A histidine in a loop between two helices marks the centre of the site on the target, a CopG-like ribbon-helix-helix domain-containing protein. The binder is an antibody Fv that surrounds this residue with its heavy and light chains. All structures and binding effects described here are computed estimates that await experimental confirmation.

Target sequence: MAAAKTTTLTFRIEPNIKEALCTAADRDHRSIANMVAVMIREHCARGGIPIQDKQAAKEPEAVKPKPRKR

Starting design: VH: EVKLLESGPGLVAPSESLSITCTISGFSITKSIVSWIRQPPGKGLEWLGVISAKGYKLFNSLFKSRLSITRDNSKSQVFLEMDSLQTDDTAMYYCAKQGQDDEMEYWGQGTSVTVSS VL: EIVMTQSPKFMSTSIGDRVNITCKATQNIFYLITWYQQKPGQSPQALIFLESIRFTGVPARFTGSGSGTDFTLTINNVKSEDLADYFCLQVYQSERTFGSGTKLEIK

In silico complex, binder last:
């Protein structure tokens, strides 16, 4: 089950790197948020870092139902 | 308020070329990701290709050599061209706009194309 | 290319029943699947995106589940208006791929 989007991540990044991310997302027909999520999942898979999908919506500190993508 | 409308030739002779226009209203074409999909009679959906908001294009590998996708930003139109039509290219042709979650949320009504002598 | 295999190809059901339609991908697509409904004579309409999130206006009786390579669309308490063809779409690769389709008929 996919996790609801209930958190944000904000950081400062070089303008040229941000533009590259926007272009990569556009070429893959994705939102920037979804592009970053895919990049993270692929990086973690290559590195043997598990991503615990079952925890995102159903852990003891349960995540509230999320509104649609911002 | 978002609307897409396909306009095509209806009937095309074998070996000829197909040109279909998707006219878009209710959103900015340069901020839109537009895909082309077809559906042969009684069959499933076939994804043909896409033009991204920045103008990058990608085509279904099975059709790549026959397809072209272009757009005219001033007219809010996206164009699909397909060469060397055969009878099995007979289908309903749709354009669709991606929504905010990387899926085709808004569809045109489709235009029927028949390839026949 | 990622191939999406749907089953069943055809299903006949009764109002009030529960229906499961499956899609299997030839490789991991994580949760990047969208489901579409196409009623007779109409264009496809999106039902569920990102595996389990309903589009606005989609009744709660439609639910999605799965991850990785195996995905299920469930229709609970089937209604006569659910007569349609159903398609999955993988959105992991740039070259999108539809599933083969499932025709749902109501007895």
């Amino acid at each position: 089950m996919a996790a609801a989007k209930t958190t944000t991540l904000t950081f400062r990044i070089e303008p040229n790197i941000k533009e590259a991310l926007c272009t990569a997302a556009d070429r893959d027909h994705r939102s920037i948020a979804n592009m970053v999520a895919v990049m993270i999942r692929e990086h973690c898979a290559r590195g043997g870092i598990p991503i615990q999908d079952k925890q995102a919506a159903k852990e003891p500190e349960a995540v509230k139902p999320k509104p649609r993508k911002r | 308020e978002v609307k897409l409308l396909e306009s095509g030739p209806g009937l095309v002779a074998p070996s000829e070329s197909l040109s279909i226009t998707c006219t878009i209203s209710g959103f900015s074409i340069t901020k839109s990701i537009v895909s082309w999909i077809r559906q042969p009679p009684g069959k499933g959906l076939e994804w043909l290709g896409v033009i991204s908001a920045k103008g990058y294009k990608l085509f279904n590998s099975l059709f790549k050599s026959r397809l072209s996708i272009t757009r005219d930003n001033s007219k809010s139109q996206v164009f699909l061209e397909m060469d060397s039509l055969q009878t099995d290219d007979t289908a309903m042709y749709y354009c669709a706009k991606q929504g905010q979650d990387d899926e085709m949320e808004y569809w045109g009504q489709g235009t029927s194309v028949t390839v026949s002598s | 290319e990622i191939v999406m295999t749907q089953s069943p190809k055809f299903m006949s059901t009764s109002i009030g029943d529960r229906v499961n339609i499956t899609c299997k991908a030839t490789q991991n697509i994580f949760y990047l699947i969208t489901w579409y409904q196409q009623k007779p004579g109409q264009s496809p309409q999106a039902l569920i995106f990102l595996e389990s999130i309903r589009f606005t206006g989609v009744p709660a009786r439609f639910t999605g589940s799965g991850s990785g390579t195996d995905f299920t669309l469930t229709i609970n308490n089937v209604k006569s208006e659910d007569l349609a063809d159903y398609f999955c779409l993988q959105v992991y690769q740039s070259e999108r791929t539809f599933g083969s389709g499932t025709k749902l008929e109501i007895k």

Binder residues carry the prefix H: (heavy) or L: (light) and are numbered sequentially along each chain; target residues have no prefix. Initially, H:Ile33, H:Val50, H:Leu58 and L:Arg96 enclose His29. On one side, CDR-H2 meets Glu19, Thr23 and Asp26; on the other, the light chain reaches Val38, Arg41 and Glu42. Each mutant is made from and compared with the parent, the best design so far.

## Mutant 1: L:S52W

It seems from the prediction that the L:S52W mutant binds about as strongly as the parent. In CDR-L2, the serine grazes Met1 and Ala2, whereas tryptophan rests against Ala4 and Gln55. These contacts with the target's terminal stretches bring no evident benefit, and the mutation is dropped.

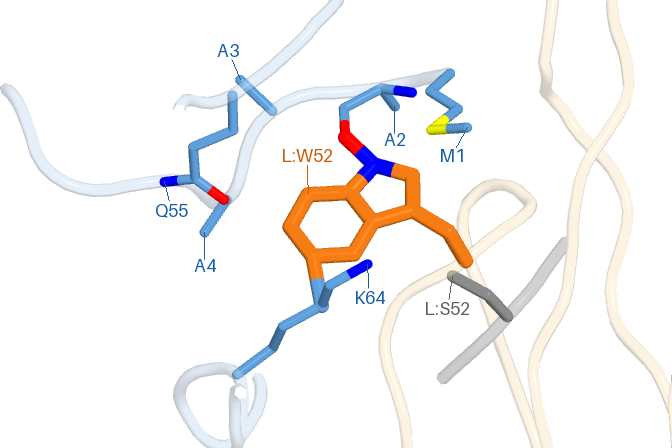
L:S52W near Met1, Ala2, Ala4 and Gln55, with the old side chain gray, the new one orange and target residues blue. Throughout, dashed lines are the polar contacts of just the one model drawn; the description keeps to bonds found in a majority of the models.

## Mutant 2: L:F55W

With L:F55W in place, the binder is predicted to match the parent. The CDR-L2 phenylalanine lies against Arg68, while the larger tryptophan only brushes Lys66 and Pro67. The pose shifts and the H:Gln100 backbone gains a hydrogen bond to Ser31, but the exchange appears even and the parent stays.

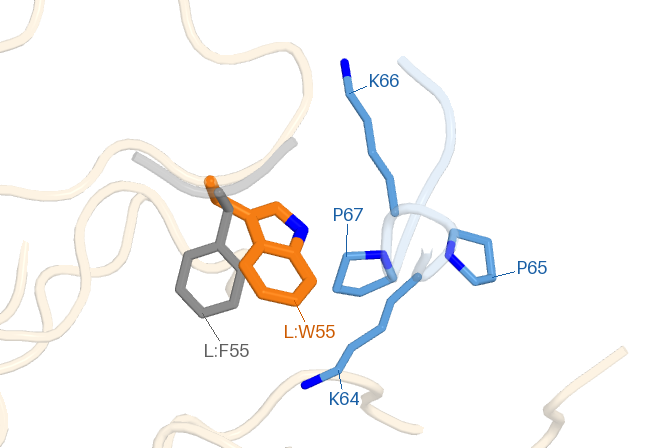
L:F55W near Lys66 and Pro67, with the parent superimposed on the new pose.

## Mutant 3: L:Y92F

Against the target, L:Y92F makes for essentially unchanged predicted binding. This CDR-L3 residue keeps its Val38 packing and backbone hydrogen bond to Arg30, but loses Glu42 along with its hydroxyl. Nearby, L:Val91 and L:Ser94 lose hydrogen bonds, while H:Tyr56 and H:Gln100 gain contacts that may compensate. Tyrosine is retained.

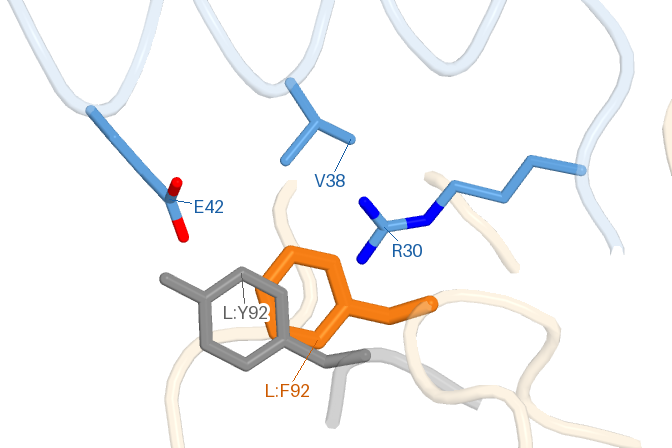
L:Y92F with Arg30, Val38 and Glu42.

## Mutant 4: H:V50L and H:K54I

The mutant combining H:V50L and H:K54I is predicted to bind less strongly than the parent and is discarded. In the parent's CDR-H2, H:Val50 touches His29, and H:Lys54 forms a salt bridge with Glu19 and a hydrogen bond to Thr23. The mutant has no reliable pose. Isoleucine cannot supply those polar interactions, and leucine may crowd His29, but their effects cannot be separated.

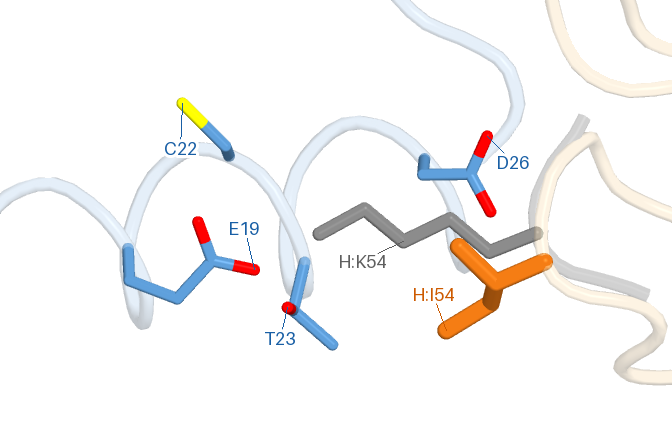
H:K54I near Glu19, Thr23 and Asp26, with the mutant superimposed on the parent's pose.

## Mutant 5: L:R54W

With L:R54W in place, the modelled binder appears to match the parent. Neither side chain makes a persistent target contact from this CDR-L2 position, which probably explains the tolerance. A new hydrogen bond from the H:Gln100 backbone to Ser31 brings no clear advantage, and arginine stays.

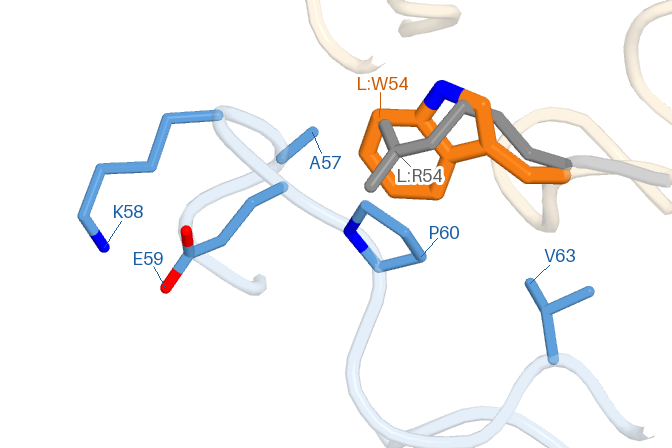
L:R54W with Ala57, Lys58, Glu59 and Pro60, the parent overlaid on the new pose.

## Mutant 6: L:R96S

Against the target, L:R96S makes for a worse predicted binder. The CDR-L3 arginine lies against His29 and hydrogen-bonds to its backbone. Serine is probably too short to do either, although the mutant cannot be placed with confidence. The parent is kept.

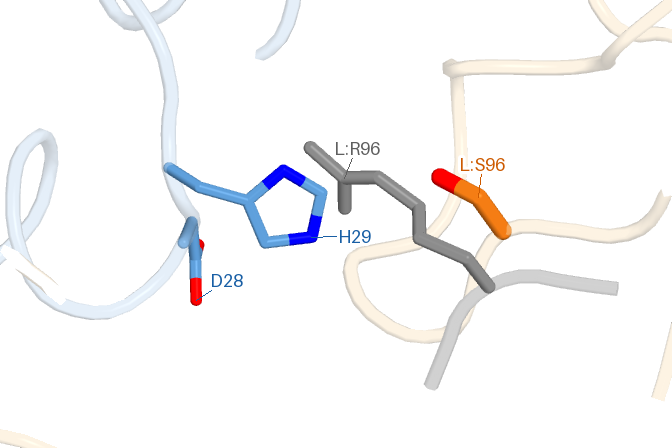
L:R96S beside Asp28 and His29.

## Mutant 7: L:R96A

It seems that the L:R96A mutant also binds less strongly than the parent in the calculations. Again no dependable pose emerges. Since small polar and small nonpolar replacements both fall short, arginine's reach to His29, and perhaps its charge, appear to matter. It remains in place.

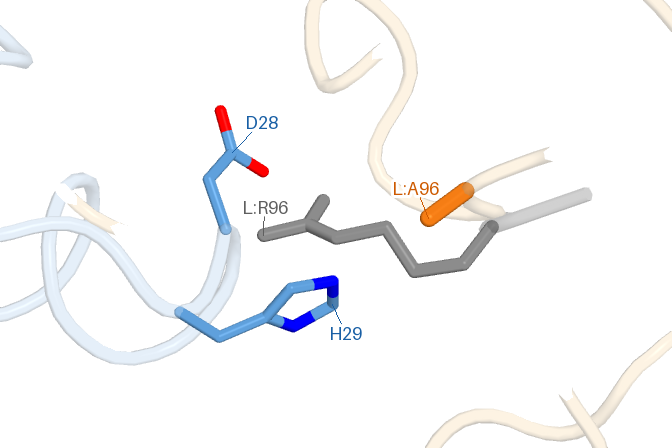
L:R96A beside Asp28 and His29.

## Mutant 8: H:S52H

With H:S52H in place, the binder is expected to underperform the parent. The CDR-H2 serine sits close against Asp26 and hydrogen-bonds to it. Histidine can also donate a hydrogen bond, but its ring may not fit this space. The mutant's pose is uncertain, and serine is kept.

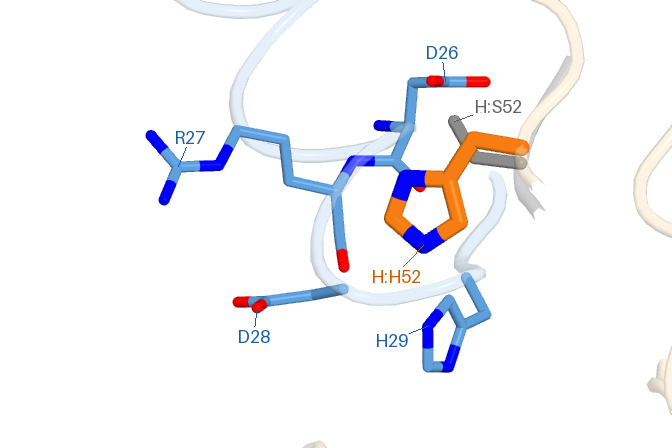
H:S52H near Asp26, Arg27 and His29, with the mutant overlaid on the parent's pose.

## Mutant 9: H:S52L and L:F49L

Together, H:S52L and L:F49L make for a worse computed binder, which has no trustworthy pose and is set aside. H:S52L replaces the hydroxyl that bonds to Asp26 with nonpolar bulk, while the framework residue L:Phe49 has no stable target contact in the parent. The result fits a need for serine beside Asp26, though the framework mutation may contribute.

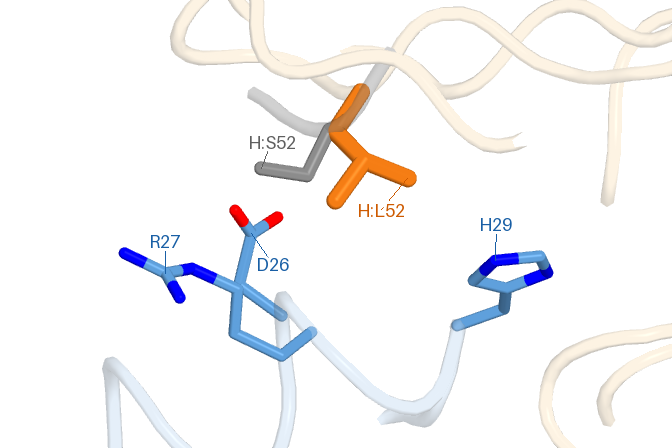
H:S52L with Asp26, Arg27 and His29.

## Mutant 10: H:K54R and L:Y31N

The mutant carrying H:K54R and L:Y31N is predicted to bind more strongly than the parent and replaces it. Arginine preserves the Glu19 salt bridge, the Thr23 hydrogen bond and the Asp26 contacts, and now lies against Cys22. In CDR-L1, asparagine gives up tyrosine's packing against Ala2 and Arg41 and only skims Arg41 and Asp53. The pose shifts, and H:Tyr56 leaves Thr23. Arginine's longer reach may suit this helix, but neither mutation is tested alone.

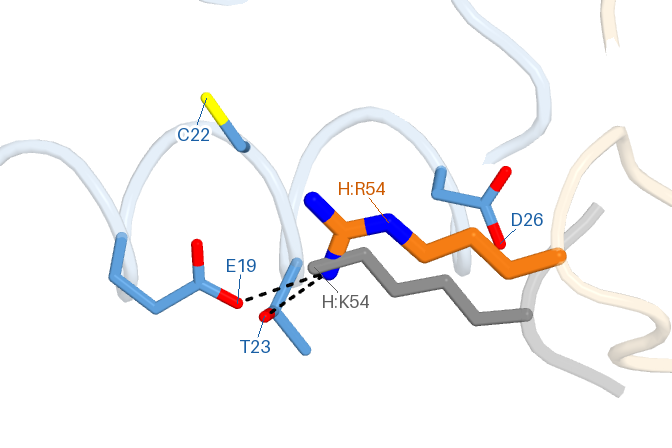
H:K54R with Glu19, Cys22, Thr23 and Asp26.

## Mutant 11: H:D102N

With H:D102N in place, the modelled binder appears to underperform the parent. This CDR-H3 residue still touches Arg30 and hydrogen-bonds to Asn34, but loses its Asn34 packing and its bond to the Ser31 backbone. A carboxylate plausibly suits the backbone amide and nearby Arg30 better than a neutral group. In the shifted pose, L:Asn31 bonds to Asp53 and L:Phe49 meets Ala2 and Ala4, apparently without compensating. Aspartate stays.

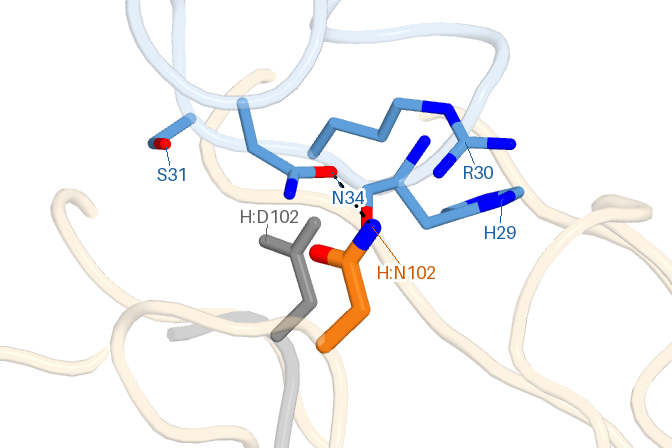
H:D102N with Arg30, Ser31 and Asn34.

## Mutant 12: H:V50Q

Against the target, H:V50Q makes for weaker predicted binding, so valine is retained. Glutamine keeps the His29 packing and adds a hydrogen bond to it, while H:Ser52, H:Tyr56 and L:Ser94 gain contacts as the pose moves. These gains do not explain the result; burying a larger, polar side chain may cost more than it returns.

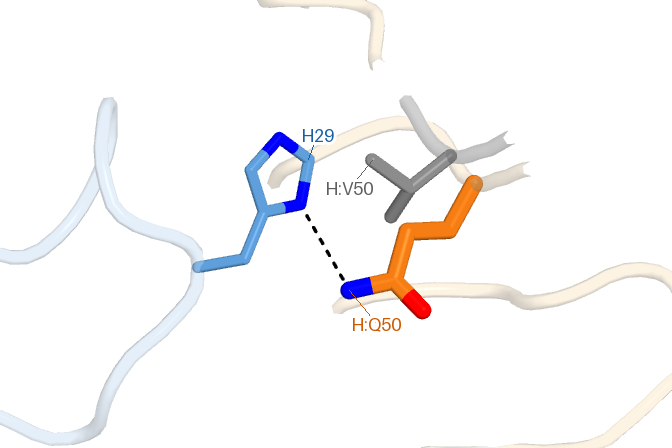
H:V50Q beside His29.

## Mutant 13: H:L58K

It seems from the prediction that the H:L58K mutant binds more strongly than the parent, and the mutation is carried forward. Leucine and lysine alike only graze His29 from this CDR-H2 position, so direct contacts offer no explanation. The benefit may be indirect: the pose shifts, H:Tyr56 settles against Asp26, and L:Ser94 hydrogen-bonds to the Asp28 backbone. However, the same gains accompany the unfavorable H:V50Q.

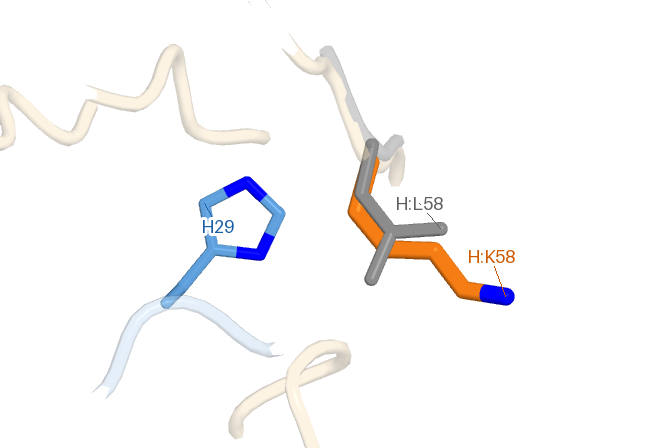
H:L58K near His29, with the parent superimposed on the new pose.

## Mutant 14: H:R54S and L:Y92F

With H:R54S and L:Y92F in place, the binder is predicted to fall far below the parent, which is kept. Serine hydrogen-bonds to Asp26 but loses arginine's contacts with Glu19, Cys22 and Thr23, and phenylalanine loses Glu42. The pose shifts, separating H:Gln100 from Asn34 and L:Phe30 from Ala45. Because L:Y92F alone is neutral in an earlier parent, the missing arginine is the likelier cause, though the losses may compound.

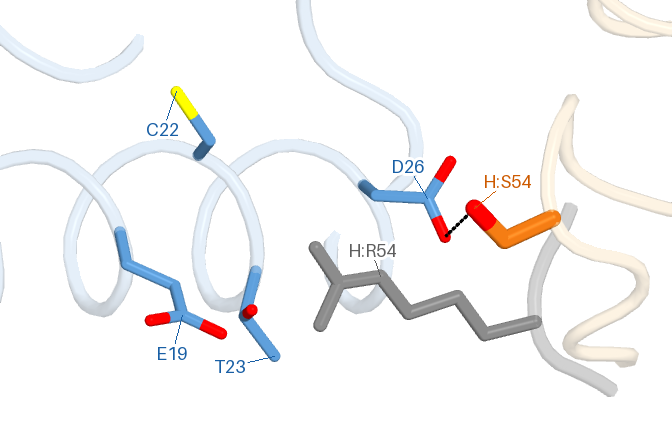
H:R54S with Glu19, Cys22, Thr23 and Asp26.

## Mutant 15: H:Y56N

Against the target, H:Y56N leaves computed binding about the same. Asparagine trades the ring's packing against Asp26 for a hydrogen bond, preserving the Arg27 contact and the backbone bond to His29. This CDR-H2 position therefore seems not to require an aromatic ring. The mutation is not adopted.

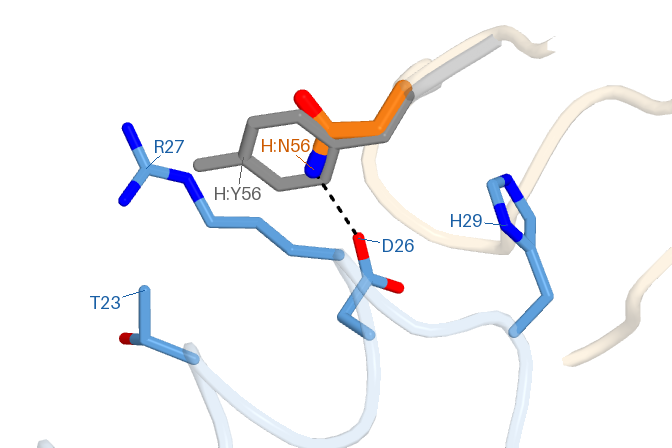
H:Y56N with Asp26, Arg27 and His29.

## Mutant 16: L:I53V

The L:I53V mutant is expected to bind about as strongly as the parent. Either branched side chain rests against Ala4 from CDR-L2, suggesting that isoleucine's extra carbon adds little. The H:Gln100 backbone bond to Asn34 disappears without evident cost, and the parent stands.

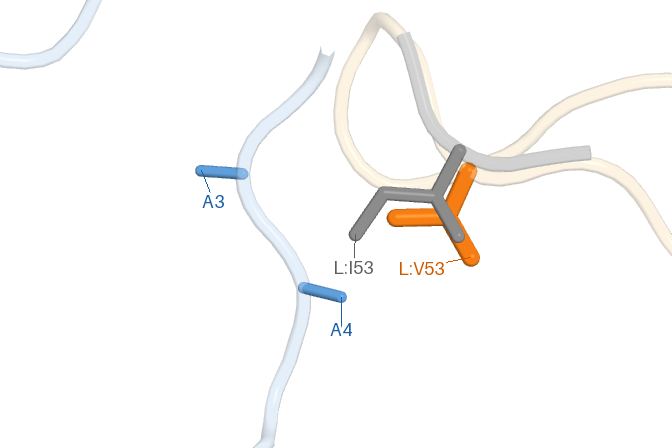
L:I53V near Ala3 and Ala4, with the parent overlaid on the new pose.

## Mutant 17: H:Q100E

With H:Q100E in place, the binder appears to match the parent in predicted strength. This CDR-H3 residue bonds through its backbone, which may explain why a new side-chain charge matters little. It keeps Ser31 and loses Asn34, while L:Thr56 meets Met1 in a shifted pose. Glutamine is retained.

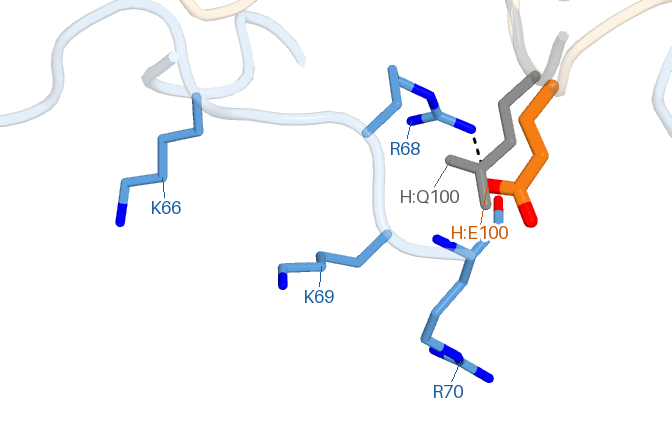
H:Q100E with Lys66, Arg68, Lys69 and Arg70.

## Mutant 18: L:L32F

Against the target, L:L32F makes for a better predicted binder and is adopted. The CDR-L1 leucine scarcely reaches Val38, whereas phenylalanine lies against Asn34, Ala37, Val38 and Arg41. Its broad ring probably covers a helical face that leucine leaves open, outweighing the loss of the H:Gln100 backbone bond to Asn34.

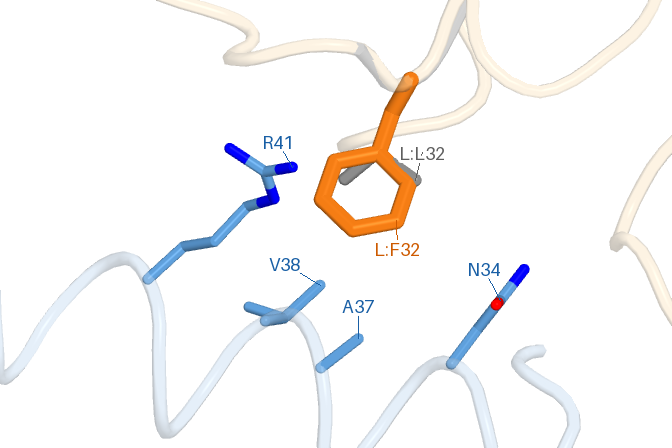
L:L32F with Asn34, Ala37, Val38 and Arg41.

## The final design and the target's preferences

The best design combines H:K54R, H:L58K, L:Y31N and L:L32F. It is predicted to bind far better than the starting design, with moderate confidence in the modelled interface.

Final sequence: VH: EVKLLESGPGLVAPSESLSITCTISGFSITKSIVSWIRQPPGKGLEWLGVISARGYKKFNSLFKSRLSITRDNSKSQVFLEMDSLQTDDTAMYYCAKQGQDDEMEYWGQGTSVTVSS VL: EIVMTQSPKFMSTSIGDRVNITCKATQNIFNFITWYQQKPGQSPQALIFLESIRFTGVPARFTGSGSGTDFTLTINNVKSEDLADYFCLQVYQSERTFGSGTKLEIK

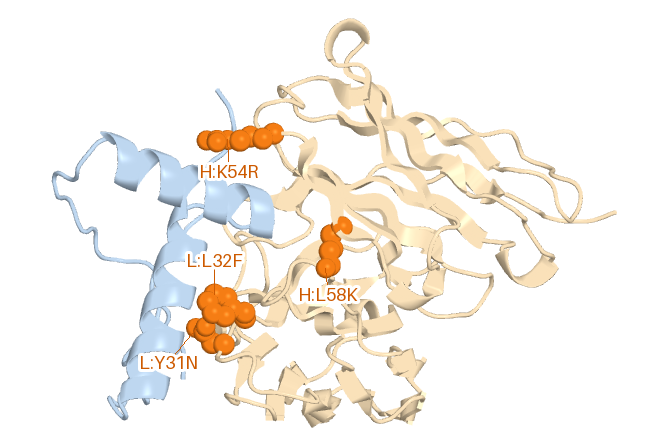
The final complex, with the target pale blue, the binder pale orange and side chains that differ from the start as orange spheres.

Around His29, the predictions favor compact nonpolar packing from H:Ile33 and H:Val50, with the long L:Arg96 reaching the target backbone. Beside it, Arg30, Ser31 and Asn34 are better served by the charged H:Asp102 than by its amide. Lysine is preferred to leucine at H:58, for reasons the contacts leave unclear.

On the flanking helices, the predictions favor a small hydroxyl at H:52 for Asp26, a long cation at H:54 for Glu19 and Thr23, and an aromatic ring at L:32 for the surface around Ala37 and Val38. The advantage of arginine over lysine at H:54 is seen only together with L:Asn31.

The changes to avoid are shortening L:Arg96, enlarging H:Val50 or H:Ser52, neutralizing H:Asp102 and, probably, removing the positive charge at H:54. The CDR-L2 mutations tried near the target's terminal stretches make little predicted difference, so the structured site around His29 appears the more rewarding surface to fit.